Nanobody swaps against an IclR-ED domain protein, worked through one mutant at a time

The starting design was a 114-residue nanobody aimed at an IclR-ED domain-containing protein from Nocardioidaceae. Both the structures and the outcomes below are computer predictions, based on how a model judges the interface; nothing was measured. Residues are numbered straight along each chain, so the nanobody numbers don't follow an antibody scheme.

Target sequence: MHSPVGRRLPAYSTALGRAILAEHPADVREALVPDAIDPITTHTVTERDAVLAIIDKAADLGYAAESDESCIGVRCFGVALPFARPAIDGLSVAVPMSRLDGAREDFIIETLLSVKARLSMEFAHSVR

Starting nanobody: QVQLVETGGGLVQPGGSLRLSCTASGFTFSSAVMTWYRQAPGKQRELVAVISSLIGEINYTDSVRGRFTISRDNTKNMVYLQMNSLKPEDTAVYYCNVFSSSSWGQGTQVTVSS

Predicted starting complex, target first:
């Protein structure tokens, strides 16, 4: 991790945070993504409309993913968990991209979505 | 775009059985988490059963556990729901979907009545 020790990363720039924001209404997401986004790395997406589009895609997919945005050479995946409505909790996985291929990515994504689905049944929340 | 077609519903007596089928397209089926939902009149749509592909997990809501069996055929892009020991409270429109999709098929009506 190349971020300073003890510094919190903004939710809208992480896979986990984007996955959680994706469970909130669109007007809430728009309120929480600022016009000026400080880069974490040289690859961090800093255009507000692009970040909002990424979060919209996460709402459709049920998970968020990003590469290089929070740590160079790392791909992160995140899902929101249904312990509250709207979601405040999530689960994430970070993997060095050198250890990742299409099959491993599919497995990680399916595992995260399966956990989310099982918990959604236990808490009687609808899947979007 | 995701497309779902549900079939196999009908009218049955309490204690009867039905097998629902779902044909899916518009996504990579073989690594998708597939689901069955149901919606009774005046109620919210509820998740009933879940089946993964790669990790091999299957889960059911408590009200159907032991009576319903979800299965899939990745070669045909199909998901099934075998429904045994049907009760009047199972009366609903049944929908399949890929988990998290907001695209829905027409569903298939299941009515359990004497």
């Amino acid at each position: 991790m190349h971020s300073p020790v003890g510094r919190r990363l903004p939710a809208y720039s992480t896979a986990l945070g984007r996955a959680i924001l994706a469970e909130h209404p669109a007007d809430v997401r728009e309120a929480l993504v600022p016009d000026a986004i400080d880069p974490i790395t040289t690859h961090t997406v800093t255009e507000r409309d692009a970040v909002l589009a990424i979060i919209d895609k996460a709402a459709d997919l049920g998970y968020a993913a990003e590469s290089d945005e929070s740590c160079i050479g790392v791909r992160c995946f995140g899902v929101a968990l249904p312990f509250a409505r709207p979601a405040i909790d999530g689960l994430s996985v970070a993997v060095p991209m050198s250890r990742l291929d299409g099959a491993r990515e599919d497995f990680i994504i399916e595992t995260l979505l399966s956990v989310k689905a099982r918990l959604s049944m236990e808490f009687a929340h609808s899947v979007r | 775009q995701v497309q779902l077609v549900e079939t196999g519903g009908g009218l049955v007596q309490p204690g009867g059985s039905l097998r629902l089928s779902c044909t899916a397209s518009g996504f990579t089926f073989s690594s998708a988490v597939m689901t069955w939902y149901r919606q009774a009149p005046g109620k919210q749509r509820e998740l009933v059963a879940v089946i993964s592909s790669l990790i091999g997990e299957i889960n059911y809501t408590d009200s159907v556990r032991g009576r319903f069996t979800i299965s899939r055929d990745n070669t045909k892009n199909m998901v099934y729901l075998q429904m045994n020991s049907l009760k009047p409270e199972d009366t609903a429109v049944y929908y399949c979907n890929v988990f998290s999709s907001s695209s829905w098929g027409q569903g298939t009506q299941v009515t359990v009545s004497s």

In the modelled complex, the nanobody sat mainly on the target's helices. The middle of its CDR2 lay along one of them: Leu54 rested against the target's Asp106, Phe107 and Glu110, while the backbones of Ser53, Leu54 and Ile55 all hydrogen-bonded to Glu110. Val33 in CDR1 touched Glu110 and Leu113. Further along, Val50 met Ala117 and Met121, and Asn59, also in CDR2, met Arg118 and Met121. From CDR3, Phe99 covered the target's Leu113, Lys116 and Ala117. Framework residues added an edge, with Leu47 against Met121 and Tyr37 against Val127. This was the first template; each mutant below was built on the best design up to that point.

1. S101G, in CDR3. This mutant was less likely to bind, by the model, so the template stayed put. Ser101 had only grazed the target's Asp60, and Gly101 did the same, so the direct contact doesn't explain the drop. The losses were elsewhere: Val33 let go of Glu110, Asn59 of Arg118, and Phe99 of Leu113. Glycine makes a backbone more flexible, which may have loosened the loop, though that is an inference.

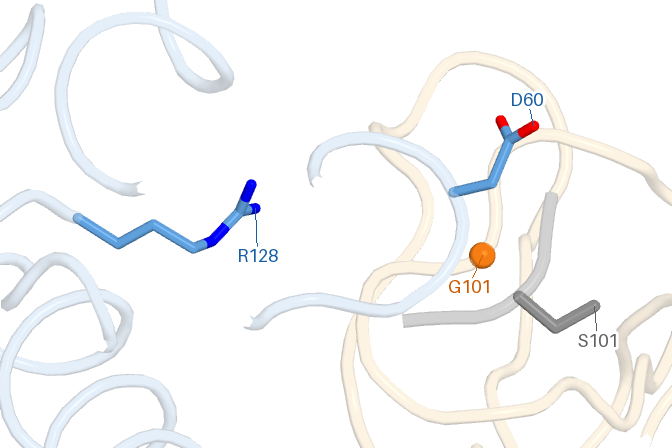
Close-up of S101G, with the old side chain in gray, the new one in orange and the target's Asp60 and Arg128 in blue. Dashes in these pictures mark polar contacts in a single prediction; the discussion ignores those that don't recur across predictions.

2. F99I, also in CDR3. Predicted binding was far weaker, and the template was kept. Phe99 had been lying over the target's Leu113, Lys116 and Ala117. With Ile99 the model no longer settled on a placement it trusted, so there are no new contacts to read. Isoleucine is just as greasy but smaller and not aromatic, so the likely problem is that it couldn't cover the same patch.

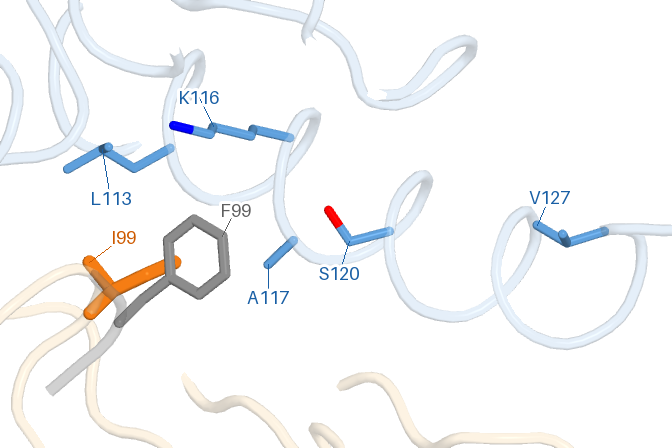
Close-up of F99I beside the target's Leu113, Lys116, Ala117, Ser120 and Val127.

3. A32H + S52N + F99I, one swap in each CDR. The modelled interaction got much weaker, and the template didn't change. Before the swaps, Ala32 in CDR1 only brushed the target's Glu110, Ser52 in CDR2 sat against that same residue, and Phe99 made its usual contacts. Afterwards none of the three could be placed reliably. F99I had already done this much damage alone, so it may account for the result; the mutant says little about His32 or Asn52.

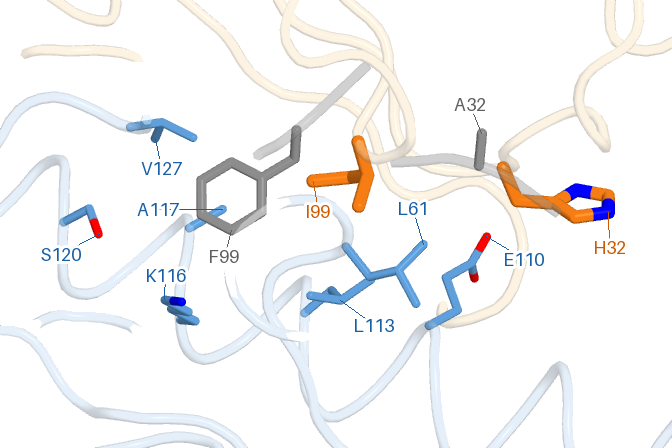
Close-up of F99I and A32H, laid onto the earlier design's pose, near the target's Leu61, Glu110, Leu113, Lys116 and Ala117.

4. S52F + F99V + S100R, one swap in CDR2 and two in CDR3. This combination was computed to be highly unfavorable, and the template carried on unchanged. Ser52 had touched the target's Glu110, Phe99 had covered Leu113, Lys116 and Ala117, and Ser100 had been loosely near Asp60, Leu61 and Lys116. The model gave no dependable placement for the new side chains. Valine is smaller still than isoleucine, and Arg100 brings positive charge close to Lys116, so either could have hurt, but the three swaps can't be separated.

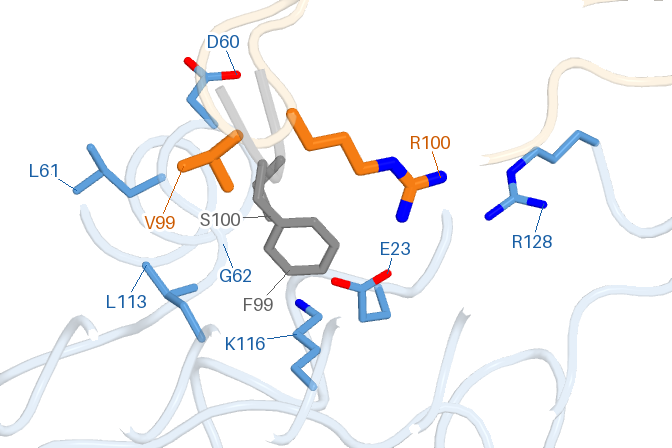
Close-up of S100R and F99V, with the target's Asp60, Leu61, Gly62, Leu113 and Lys116 among the residues drawn.

5. L54T, in the middle of CDR2. By the model, this mutant was less likely to bind, and the template held. Leu54 had rested on the target's Asp106, Phe107 and Glu110. Thr54 kept its backbone hydrogen bond to Glu110 and added one from its side chain, but gave up the greasy contact with Phe107. Ile55 moved onto Glu110, while Asn59 lost Met121. The inference is that an extra polar bond didn't pay for the lost hydrophobic cover.

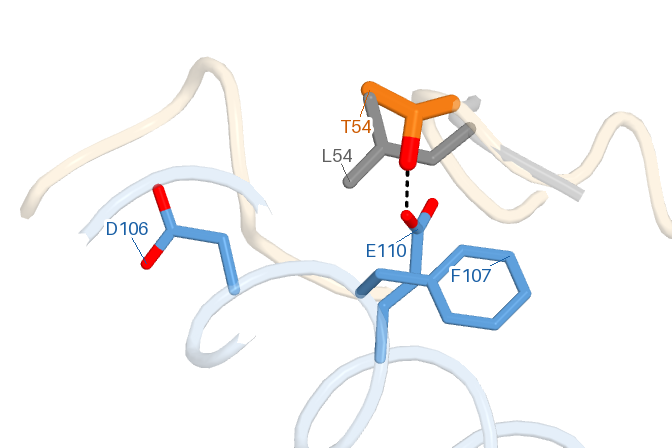
Close-up of L54T against the target's Asp106, Phe107 and Glu110.

6. S100Y, in CDR3. Predicted binding was essentially unchanged, so the swap wasn't carried forward. That is surprising from the contacts alone. Ser100 had made only passing contact with the target, whereas Tyr100 reached Gly62, Leu113 and Lys116 and formed a hydrogen bond with Lys116. Nothing in the contacts explains why these additions brought no gain. It's a useful reminder that a longer contact list isn't the same as a better predicted interface.

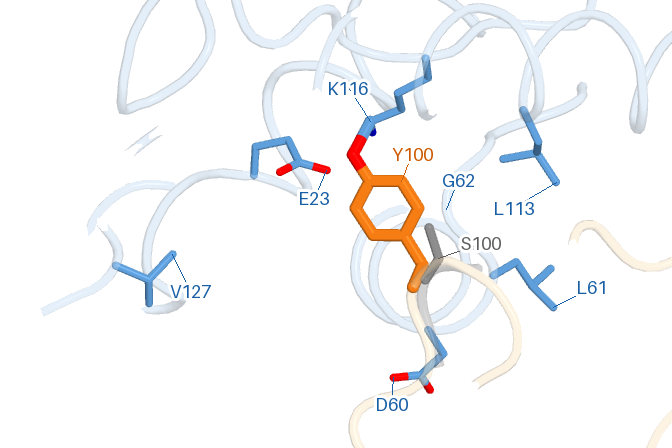
Close-up of S100Y near the target's Gly62, Leu113, Lys116 and neighboring residues.

7. N59L + F99Q + S100F, one swap in CDR2 and two neighbors in CDR3. This mutant was much more likely to bind, by the model, and it became the new template. Leu59 kept Asn59's contacts with the target's Arg118 and Met121 and added Ala117. Gln99 stayed against Leu113, and its side chain hydrogen-bonded to the backbone of Leu61. Phe100 now covered Lys116 and Ala117, a job Phe99 had done before. Elsewhere, Glu57 gained a hydrogen bond to Ser114, while Val50 lost Met121 and Leu54 lost Phe107. It looks as if the aromatic ring's role passed from 99 to 100, leaving 99 free for a polar contact, but the three swaps came together and none can take the credit alone.

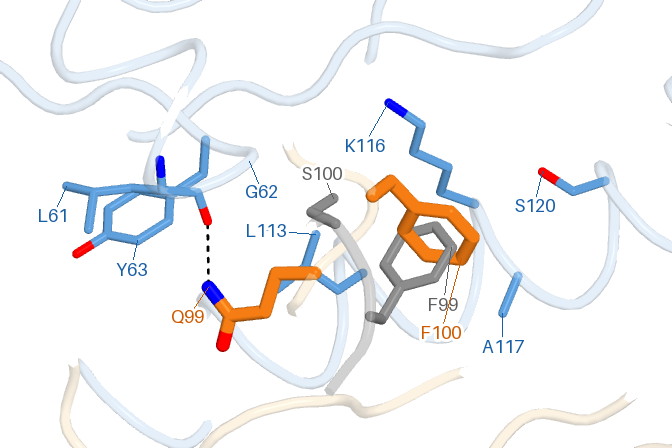
Close-up of F99Q and S100F with the target's Leu61, Leu113, Lys116, Ala117 and nearby residues.

8. S101G again, this time on the new template. Now the swap was computed to be favorable, and the mutant took over as the template. Ser101 had been resting on the target's Asp60; Gly101 made only light contact with Ala59, Asp60 and Gly62. Meanwhile Ser52, over in CDR2, gained a hydrogen bond to Glu110. The same swap had counted against the starting design, so its value depends on its surroundings. Perhaps glycine's small size suits the loop now that Phe100 sits next door, but the contacts don't prove it.

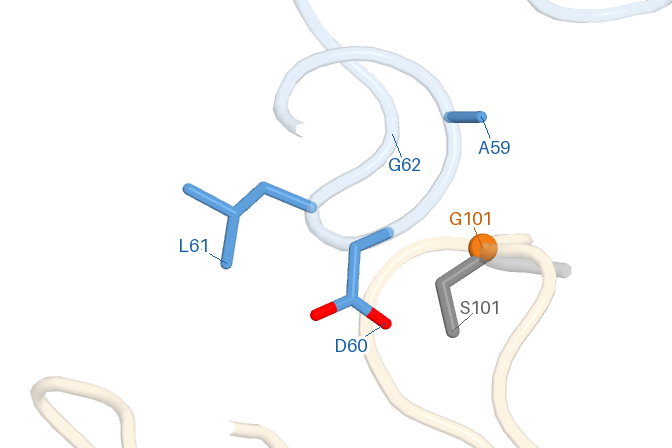
Close-up of S101G next to the target's Ala59, Asp60, Leu61 and Gly62.

9. V50N + S52D + S103N, two swaps in CDR2 and one in CDR3. Predicted binding was far weaker, and the template was retained. Val50 had touched the target's Ala117, Ser52 had hydrogen-bonded to Glu110, and Ser103 had hydrogen-bonded to Asp60. No new side chain was placed with any confidence. Asp52 would put a negative charge beside negatively charged Glu110, which is a plausible source of trouble, but the mutant doesn't isolate it.

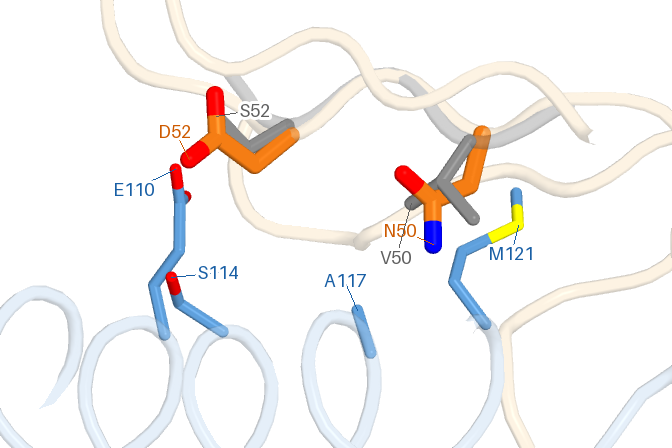
Close-up of V50N and S52D, laid onto the earlier design's pose, near the target's Glu110, Ser114, Ala117 and Met121.

10. I55L, in CDR2. The modelled interaction was about as strong as before, and the template stayed the same. Ile55 had touched the target's Glu110 and Thr111. Leu55 kept Glu110, exchanged Thr111 for Phe107, and held on to the backbone hydrogen bond to Glu110. The two side chains are equal in size and similarly greasy, which fits so small an effect.

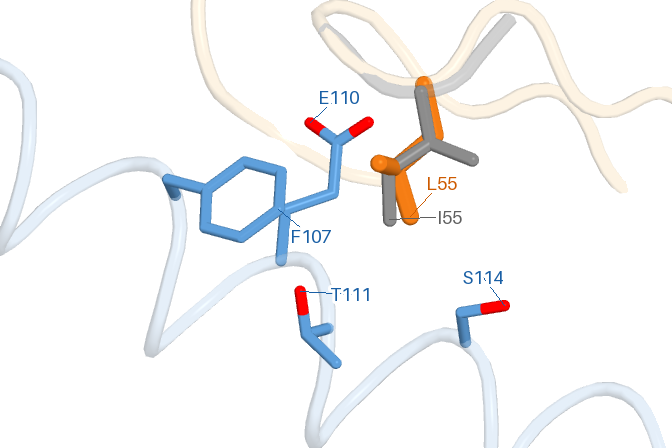
Close-up of I55L with the target's Phe107, Glu110, Thr111 and Ser114.

11. F27K, in CDR1. The model saw no real difference in binding, and the swap was dropped. Phe27 had only skimmed the target's Leu61. Lys27 came near the target's Lys57, another positive charge, which is normally unhelpful. Val2 also lost its contact with Asp60, and Ser52 its hydrogen bond to Glu110. Since the prediction hardly moved, this edge of the interface probably carries little weight.

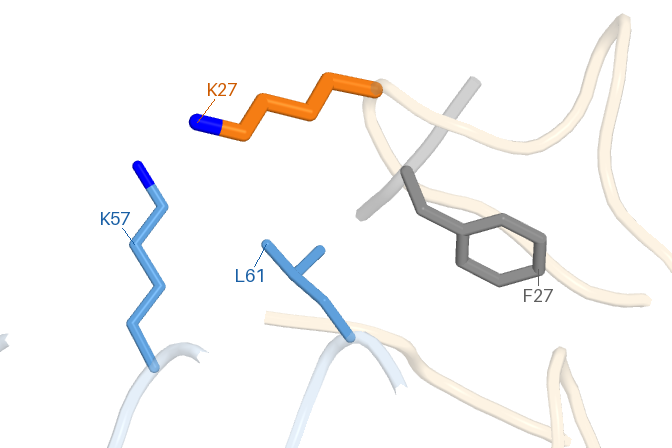
Close-up of F27K near the target's Lys57 and Leu61.

12. V98I, at the start of CDR3. Binding was predicted to be about the same, so Val98 remained in the template. It had made only slight contact with the target's Asp60, and Ile98 made no steady contact at all. Around it, Phe27 and Gln99 both moved against Leu61, and Ser102 picked up a hydrogen bond to Asp60. Those extras didn't lift the prediction, and the contacts don't say why. The swap itself adds just one carbon to a greasy side chain.

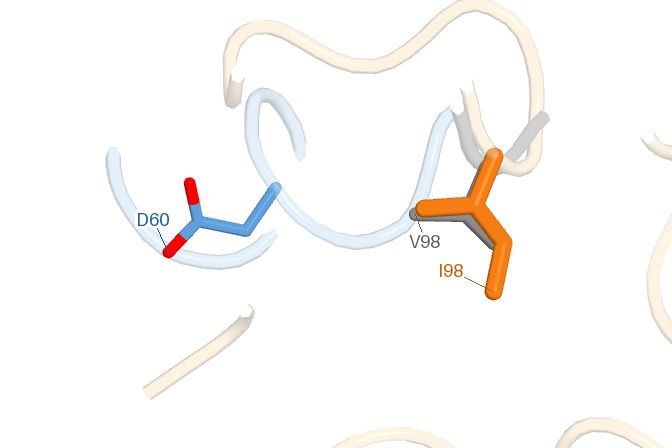
Close-up of V98I beside the target's Asp60.

13. L59Y, in CDR2. This mutant was much less likely to bind, by the model, and the template was left alone. Tyr59 touched the same target residues as Leu59: Ala117, Arg118 and Met121. The damage showed up next to it. Glu57 lost its hydrogen bond to Ser114 and its packing against Arg118, and Ser52 lost its hydrogen bond to Glu110. Tyrosine is bulkier than leucine, so it may have crowded its neighbors out of position.

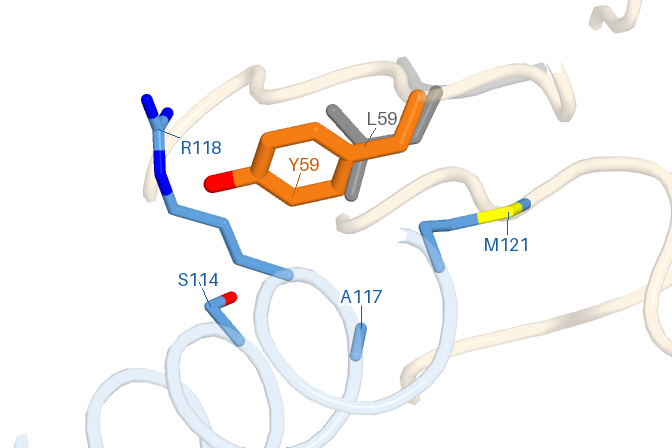
Close-up of L59Y against the target's Ser114, Ala117, Arg118 and Met121.

14. S103T, late in CDR3. Predicted binding barely moved, and the template kept its serine. Ser103 had hydrogen-bonded to the target's Asp60, and Thr103 did so too. Both side chains carry a hydroxyl and differ by one methyl group, so the interface seems to have kept what it needed here.

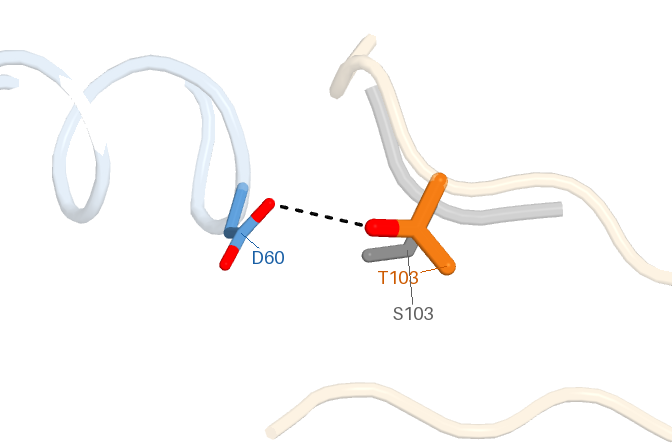
Close-up of S103T at the target's Asp60.

15. F100R, in CDR3. The swap was computed to be highly unfavorable, and the template was unaffected. Phe100 had covered the target's Lys116 and Ala117. Arg100 had no placement the model trusted. Arginine loses the aromatic surface and sets a positive charge beside Lys116, and the likely reading is that the two repel. As this was a single swap, the loss does belong to position 100.

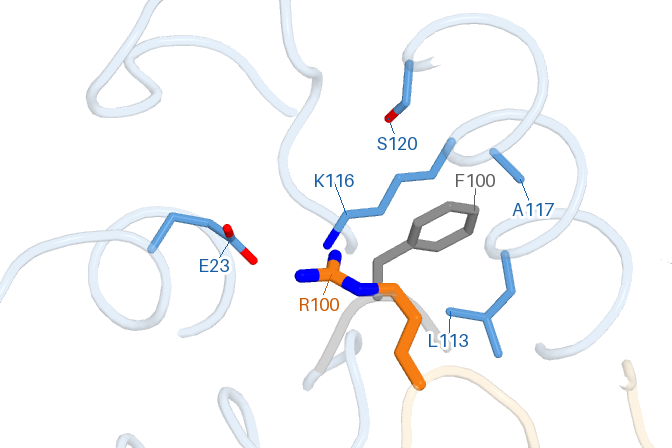
Close-up of F100R with the target's Glu23, Leu113, Lys116, Ala117 and Ser120.

16. I55H + Q99W + S103K, one swap in CDR2 and two in CDR3. The modelled interaction got far weaker, and the template was kept. Ile55 had sat on the target's Glu110 and Thr111, Gln99 had hydrogen-bonded to the backbone of Leu61, and Ser103 had hydrogen-bonded to Asp60. No reliable contacts replaced them. Tryptophan is much larger than glutamine and may simply not have fitted, but the mutant can't show which swap did the harm.

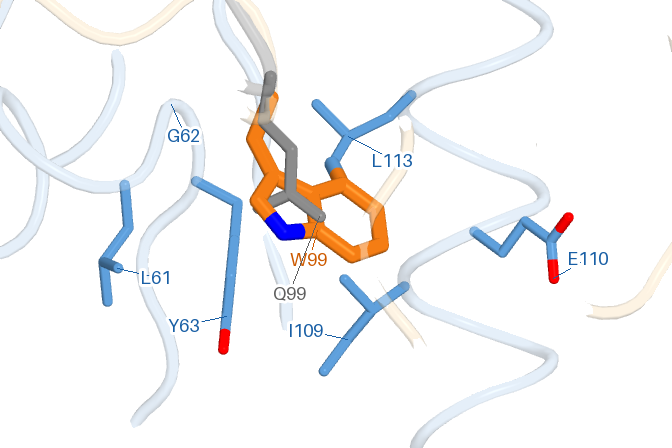
Close-up of Q99W near the target's Leu61, Gly62, Tyr63, Glu110, Leu113 and Ile109.

17. L59I + G101A + S103N, one swap in CDR2 and two in CDR3. Predicted binding was weaker, so the template stood. The direct contacts looked healthy: Ile59 met the same Ala117, Arg118 and Met121 on the target, Ala101 rested on Asp60, and Asn103 kept a hydrogen bond to Asp60. The losses were farther off, with Val2 leaving Asp60, Ser31 leaving Asp106, and Ser52 losing its hydrogen bond to Glu110. These may reflect a small shift of the whole nanobody, but no one swap can be blamed.

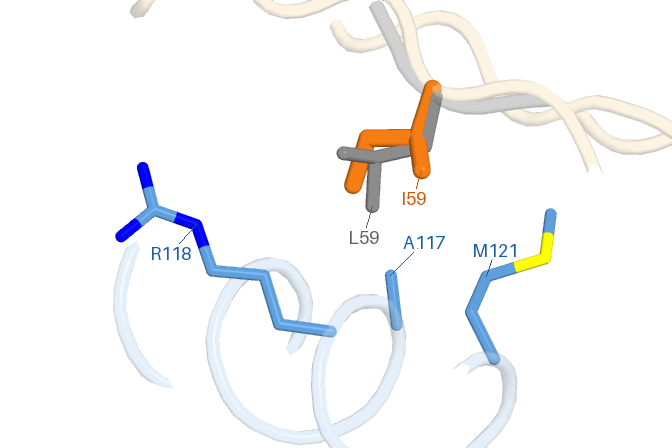
Close-up of L59I with the target's Ala117, Arg118 and Met121.

18. L54Y + E57D + S102D, two swaps in CDR2 and one in CDR3. This mutant was much less likely to bind, by the model, and the template was not replaced. Tyr54 touched the target's Phe107 and Glu110 but lost Asp106 and the backbone hydrogen bond to Glu110. Asp57 kept the salt bridge with Arg118 but not the hydrogen bond to Ser114. Asp102 kept the backbone pairing with Ala59, lost its side chain's hydrogen bond there, and brought a negative charge close to Asp60. That repulsion is one likely contributor among three swaps.

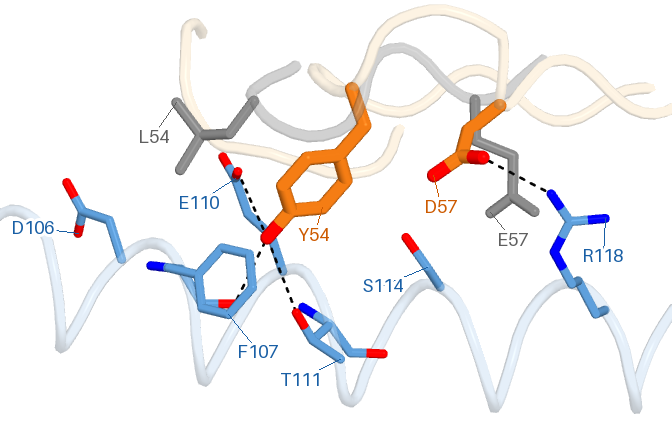
Close-up of L54Y and E57D with the target's Asp106, Phe107, Glu110, Thr111, Ser114 and Arg118.

The best design overall was therefore the mutant from paragraph 8, which carries N59L + F99Q + S100F + S101G relative to the start. Its predicted binding was far stronger than the starting design's, though whether it binds in reality is unknown.

Final nanobody: QVQLVETGGGLVQPGGSLRLSCTASGFTFSSAVMTWYRQAPGKQRELVAVISSLIGEILYTDSVRGRFTISRDNTKNMVYLQMNSLKPEDTAVYYCNVQFGSSWGQGTQVTVSS

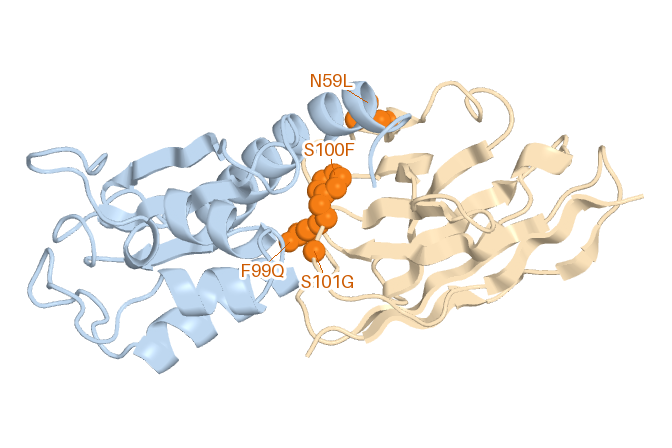
The whole final complex, with the target in pale blue, the binder in pale orange and the side chains that differ from the start as orange spheres.

What does this target want from a binder? The predictions favor a greasy CDR2 lying along the helix that holds the target's Phe107, Glu110 and Ala117. At binder position 54, leucine did better than threonine. Position 55 accepted either isoleucine or leucine, with its backbone bonded to Glu110. At 59, leucine served well within the winning combination and tyrosine was clearly poor, even with the same direct contacts. Glu57 is worth keeping for its salt bridge with Arg118 and its hydrogen bond to Ser114, although its one replacement was tested only in company.

In CDR3, the predictions favor an aromatic residue over the target's Lys116 and Ala117. Phenylalanine did this from position 99 at first and from position 100 later, when glutamine at 99 reached the backbone of Leu61. Tyrosine at 100 was merely neutral in the starting design. Glycine at 101 helped only after those changes, so it should be judged in context. At 103, a small hydroxyl side chain suits Asp60, and serine and threonine were interchangeable.

As for what to avoid, positive charge at 100, next to Lys116, has the clearest support. Negative charge at 52 or 102, near Glu110 and Asp60, looks risky on simple charge grounds, but was tried only alongside other swaps. Small greasy residues at 99 also fared badly in the starting design, where that position had to do the covering. Positions 27 and 98 seem to matter little, so effort is better spent elsewhere.